# Side-chain replacements in a nanobody designed against a STAS/SEC14 domain protein

The target was a STAS/SEC14 domain-containing protein from Anaerolineae.

Target sequence: MSHTVIYNSELHIVESKLQGDMTLGEVEEIITKIAEIAKEKDCRFIFTDFRKVSRKLSVLQIYELPDRIKNIFTSFGLTVWFYKRANVAAKDFDDYVFHENVMVNRGHNEKVFTNIDQAVKWLIGK

Starting nanobody, numbered sequentially along the chain: EVQLVESGGGLVQPGGSLRLSCAASGSVTNVLATAWYRQAPGKGRELVAGIDSDGTTNYADSVKGRFTISRDNAKNTLYLQMNSLRPEDTAVYYCAFLIQPPGVRRPRLYWGQGTLVTVSS

A model of the two together, with the target as the first chain:
């Protein structure tokens, strides 16, 4: 169970990587670090690599996640829909399609990819 | 329309057991997940145990090994077997069904009215 959250100054993005078994507490910790760095660096682009996650959150944990993410961003004075979030998942990512749908239905600007180059291009390219 | 009715709550001594039931009625189609939540006085509502549509179960750390969630799909009934009960398990327990009928864009989370569990000497 591990994660990293850094600011990539070359691309002007907040980068995170997750590996191992996901827990709701760790996910909320990661989102908190992302929001803090995004505010500090005035950065609206967020990239997360999920490819090494072994165990995902339950359906209901994912269903509740958009509101939890919104509340965390709000606690930093941030409006979550102004932040663009690209997620990269392993190719067997059916649960991440549900994750994307749940986020988008709640107004989040998030998209899931299985290719890093496509994710970065969507996030910051033209 | 979907209605959920919990039963089985009550007063029990520490170390005791209770079995909660949640009967769903109405047009119960395409259930994505079912779960039990609880809310202790002065606290937020927390997820206790869930079953995803593929049968995968999950539990809060505080109840693992003591509580067992199960579902009878033919009867649209969700159960929670609670063993080795502790005073900190005292709460109103709510069942929830996450339902997304075909062609509906947004899944809906339906709630019961709750059943009180009190664990006290």

All structures and outcomes were computed, and no affinity was measured.

## 1. D52→N

Binder D52, in CDR2, lay against target S58 and V59 and hydrogen-bonded to the V59 backbone. Compared with the starting design, D52→N showed a large predicted loss of affinity, and the start remained the working design. The variant could not be placed reliably, perhaps because a neutral amide anchored that backbone less well than a carboxylate.

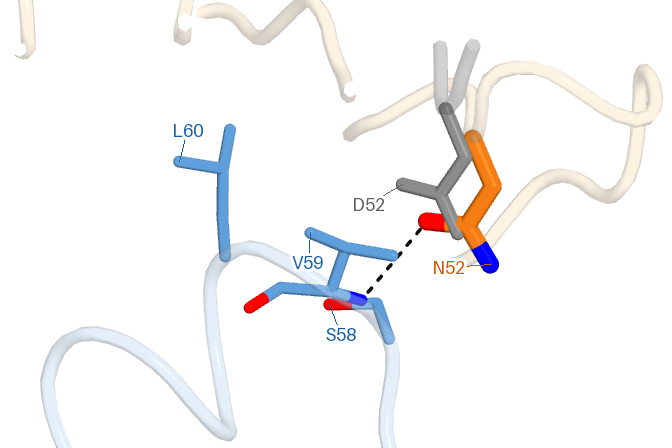
D52→N near target S58, V59 and L60, with the old side chain gray, the new orange and target residues blue. Only one of the repeated predictions is pictured each time, with dashes for its possible hydrogen bonds; the description keeps to bonds found in a majority of the models.

## 2. A35→I/R105→N/P107→W

Binder A35 (CDR1) grazed target L60; in CDR3, R105 hydrogen-bonded to target N105 and P107 rested on target Y63. These replacements were predicted to leave a much weaker binder and were dropped. No dependable binding geometry emerged. Added bulk may have crowded the interface, but no single replacement could be blamed.

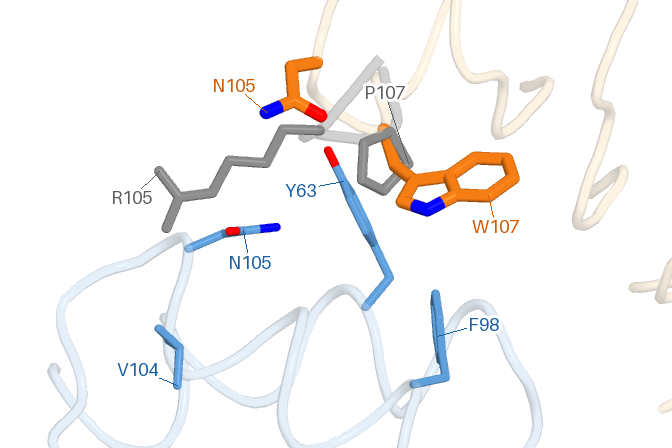
P107→W/R105→N overlaid on the earlier pose, with target Y63, F98, V104 and N105.

## 3. G50→E

Binder G50, in CDR2, had no persistent target contact. With G50→E, the modelled complex seemed more tightly bound, and this became the working design. E50 hydrogen-bonded to target S58 and the backbone of V59 and L60, and lay against L60. Its carboxylate probably suited the exposed backbone NH groups where a target helix begins.

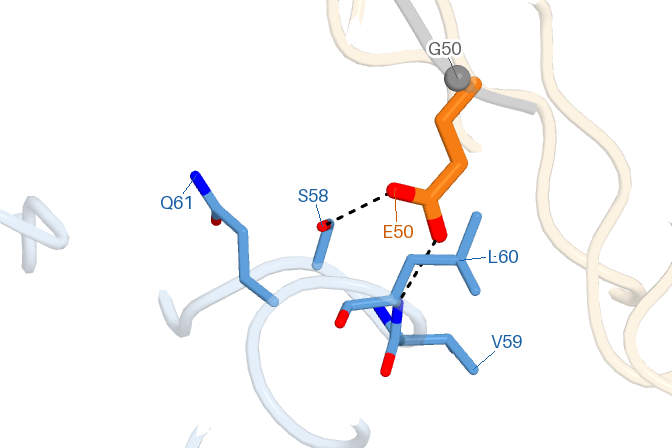
G50→E with target S58, V59, L60 and Q61.

## 4. A35→G/V104→T/R105→K

Binder A35 brushed target L60, V104 (CDR3) made no lasting contact, and R105 shared a backbone hydrogen bond with target N105. Together, the replacements improved predicted binding and were carried forward. G35 and T104 remained peripheral, K105 made backbone hydrogen bonds with target N101 and N105, and framework L47 now met target L60. The added contacts may have helped, but individual contributions were unresolved.

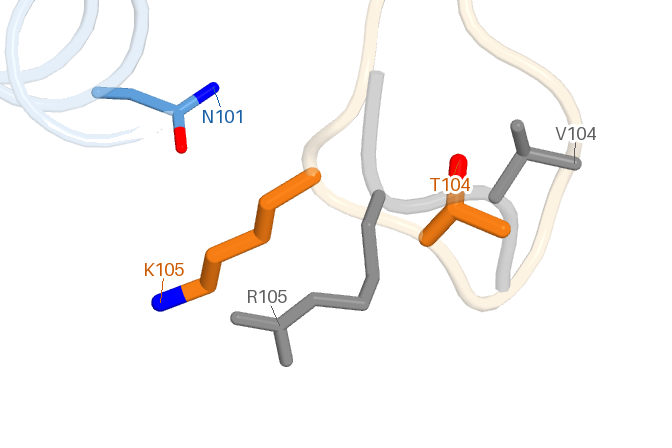
R105→K/V104→T with target N101.

## 5. Q100→L

Binder Q100, in CDR3, did not consistently touch the target. Q100→L left the predicted interaction essentially unaltered and was not kept. Leucine likewise found no partner, so its hydrophobicity presumably went unused.

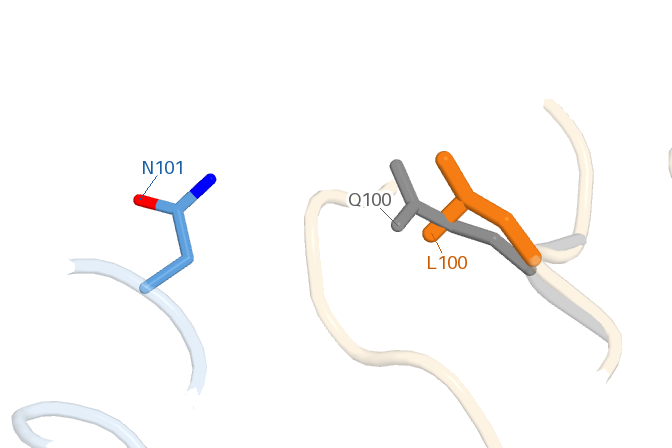
Q100→L with target N101.

## 6. K105→E

Binder K105 engaged target N101 and N105 through backbone hydrogen bonds. Relative to the working design, K105→E lost predicted affinity and was discarded. E105 packed against and hydrogen-bonded to target N101, and retained the backbone bond with N105. These contacts did not explain the loss; negative charge may be unwelcome here.

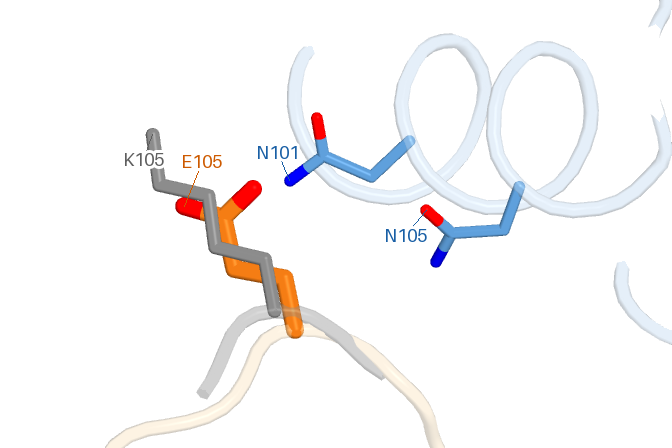
K105→E with target N101 and N105.

## 7. L109→I

Binder L109, in CDR3, leaned on target Y63. Swapping in isoleucine gave a far weaker predicted binder, which was set aside. I109 still contacted Y63, leaving the cause unclear, although branching nearer the backbone might have disturbed the loop's fit.

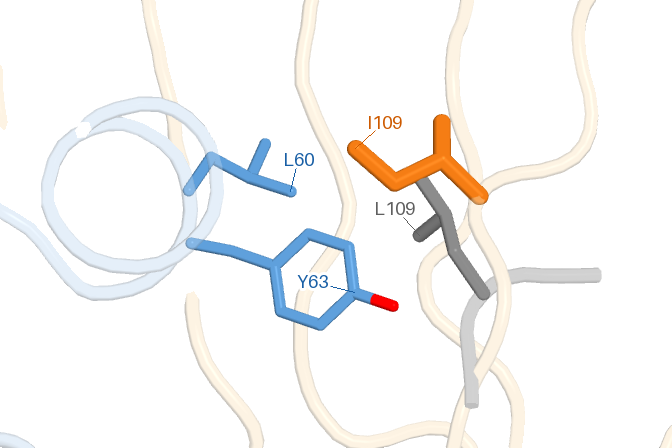
L109→I with target L60 and Y63.

## 8. E50→D/N58→F/L109→W

Binder E50 hydrogen-bonded to target S58 and the V59–L60 backbone, N58 (CDR2) touched target S58, and L109 met target Y63. With these replacements, the modelled complex seemed much more loosely bound, and none was retained.

The shorter D50 kept its bond to target S58 and contact with L60 but lost the backbone bonds. F58 and L47 reached target Q61, and W109 added target L60. Binder K105 and R106 lost contacts with target N105, while binder K64 and R106 approached the like-charged target R55 and R106, respectively. Lost bonds and repulsion could both have contributed.

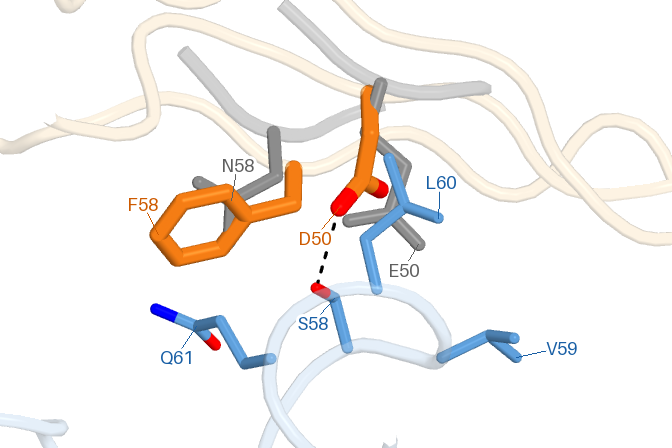
E50→D/N58→F with target S58, V59, L60 and Q61.

## 9. D52→N

In the current working design, binder D52 lay against target V59 without a hydrogen bond. D52→N made no appreciable difference to predicted binding and was not adopted. N52 only skimmed V59. The contrast with variant 1 suggested that E50 had taken over the anchoring of the target backbone.

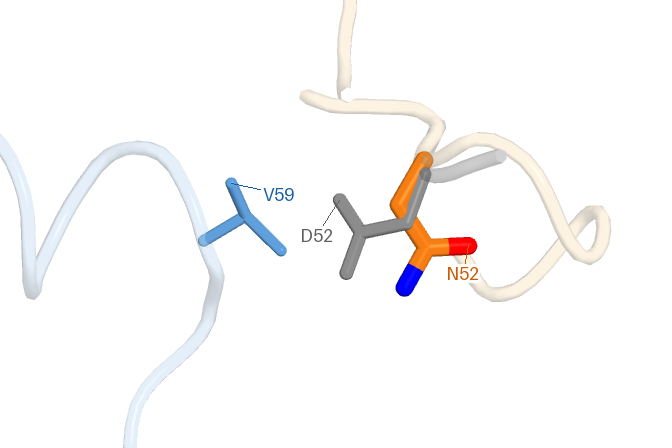
D52→N with target V59.

## 10. L98→F

Binder L98, in CDR3, nestled against target L60, Y63 and F98. L98→F greatly weakened the predicted interaction, so leucine stayed. No reliable complex was obtained, possibly because the larger, rigid ring could not fit among these target side chains.

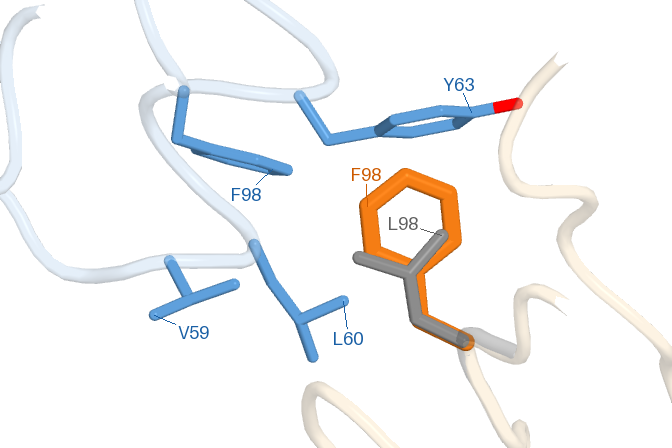
L98→F overlaid on the earlier pose, with target V59, L60, Y63 and F98.

## 11. E50→W

Binder E50 hydrogen-bonded to target S58 and the V59–L60 backbone. Compared with the working design, E50→W showed lower predicted affinity and was rejected. W50 still bonded to S58 and packed against target S58, L60 and Q61, but the backbone bonds disappeared. Binder P107 gained target F98, whereas A33 and D52 lost target V59, and N58 lost target S58. The indole apparently displaced its neighbours without replacing the carboxylate's anchoring.

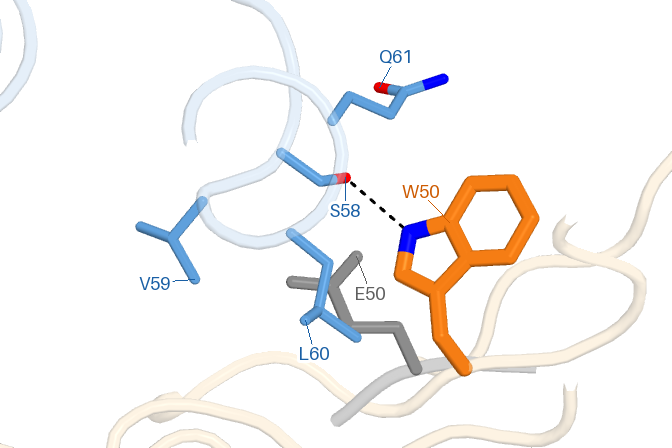
E50→W with target S58, V59, L60 and Q61.

## 12. R106→S

Binder R106, in CDR3, lay against target N105 and hydrogen-bonded to its backbone. Serine was predicted to leave about as good a binder, and the working design stood. S106 scarcely reached N105, while binder P107 picked up target F98. The arginine's contacts were either dispensable or compensated.

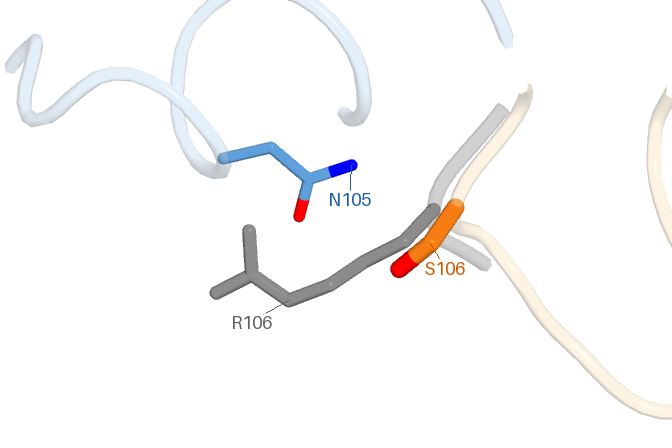
R106→S with target N105.

## 13. K105→L

Binder K105 made backbone hydrogen bonds with target N101 and N105. With K105→L, the modelled complex seemed just as tightly bound, and lysine was retained. L105 preserved both bonds, suggesting that positive charge was unnecessary, even though glutamate had been disfavored.

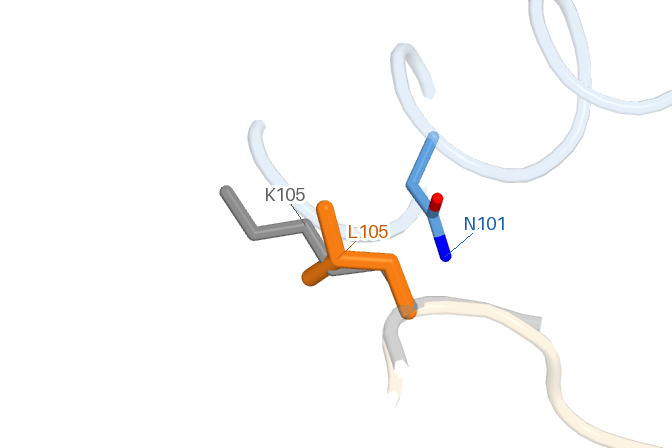
K105→L with target N101.

## 14. T57→S/K105→E/P107→T

Binder T57 (CDR2) had no regular contact, K105 bonded to target N101 and N105, and P107 rested on target Y63. The combination impaired predicted binding and was dropped. S57 remained uninvolved, E105 only brushed target N101 and N105, and T107 grazed target Y63 and F98. K105→E, unfavorable alone in variant 6, may have accounted for the loss.

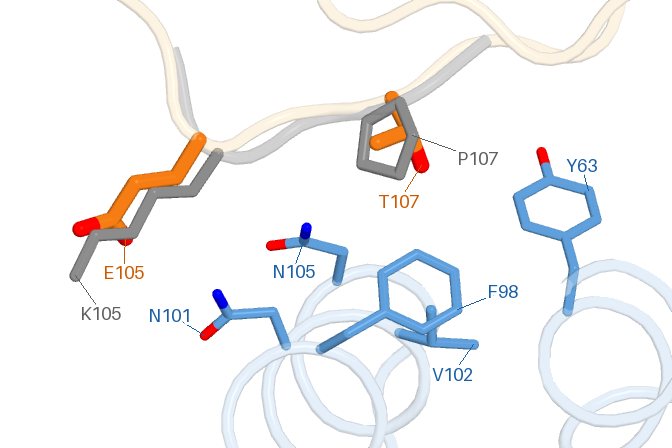
P107→T/K105→E with target Y63, F98, N101, V102 and N105.

## 15. D52→E

Binder D52 touched target V59 without hydrogen-bonding to it. D52→E strengthened the predicted interaction and entered the working design. E52 kept the packing and bonded to the V59 backbone. The extra methylene probably let its carboxylate reach the helix start alongside E50.

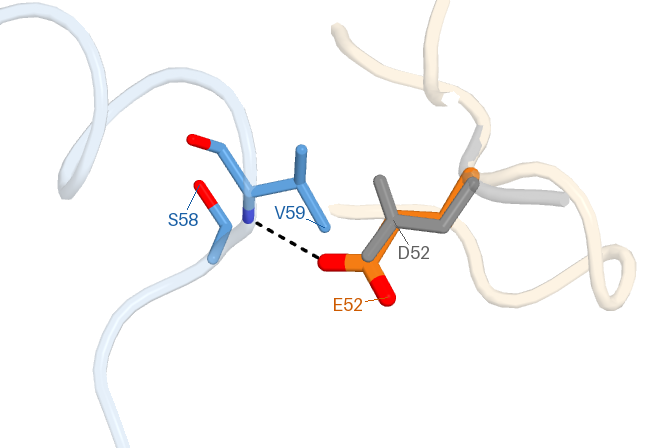
D52→E with target S58 and V59.

## 16. P107→S

Binder P107 sat against target Y63. Relative to the working design, P107→S showed essentially no change in predicted affinity and was not kept. S107 only lightly touched target Y63, F98 and V102, implying that the proline ring contributed little.

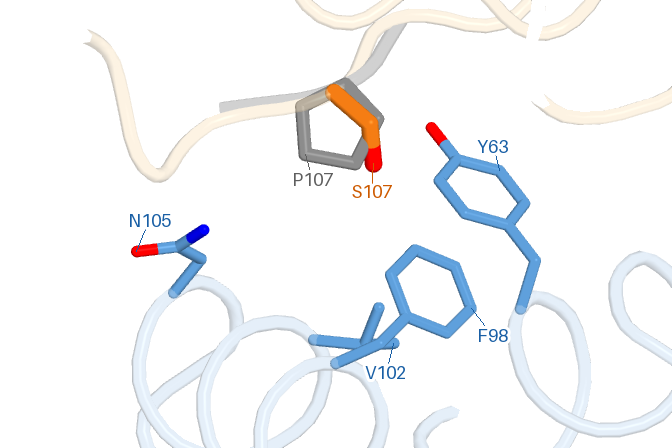
P107→S with target Y63, F98, V102 and N105.

## Final design and target preferences

Variant 15, carrying A35→G/G50→E/D52→E/V104→T/R105→K, was the best overall. It was predicted to bind far better than the start, with a confidently modelled interface.

Final sequence: EVQLVESGGGLVQPGGSLRLSCAASGSVTNVLATGWYRQAPGKGRELVAEIESDGTTNYADSVKGRFTISRDNAKNTLYLQMNSLRPEDTAVYYCAFLIQPPGTKRPRLYWGQGTLVTVSS

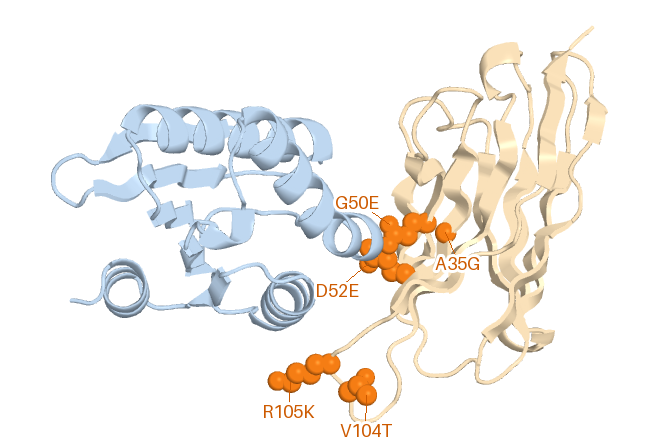
The final complex, with the target pale blue, the binder pale orange and side chains differing from the start as orange spheres.

The predictions favored glutamates at binder positions 50 and 52, long enough to accept hydrogen bonds around target S58, V59 and L60. They also favored leucine at binder 98, against target L60, Y63 and F98, and at binder 109, against Y63. Binder L32, A33, L47 and N58 supplied further packing and Y37 hydrogen-bonded to target E64, although none was varied alone.

Binder positions 100, 106 and 107 tolerated the single replacements tried, and 105 accepted lysine or leucine. The predictions argued against tryptophan at 50, phenylalanine at 98, glutamate at 105, isoleucine at 109, and removing the carboxylate at 52 when no other anchored the target backbone.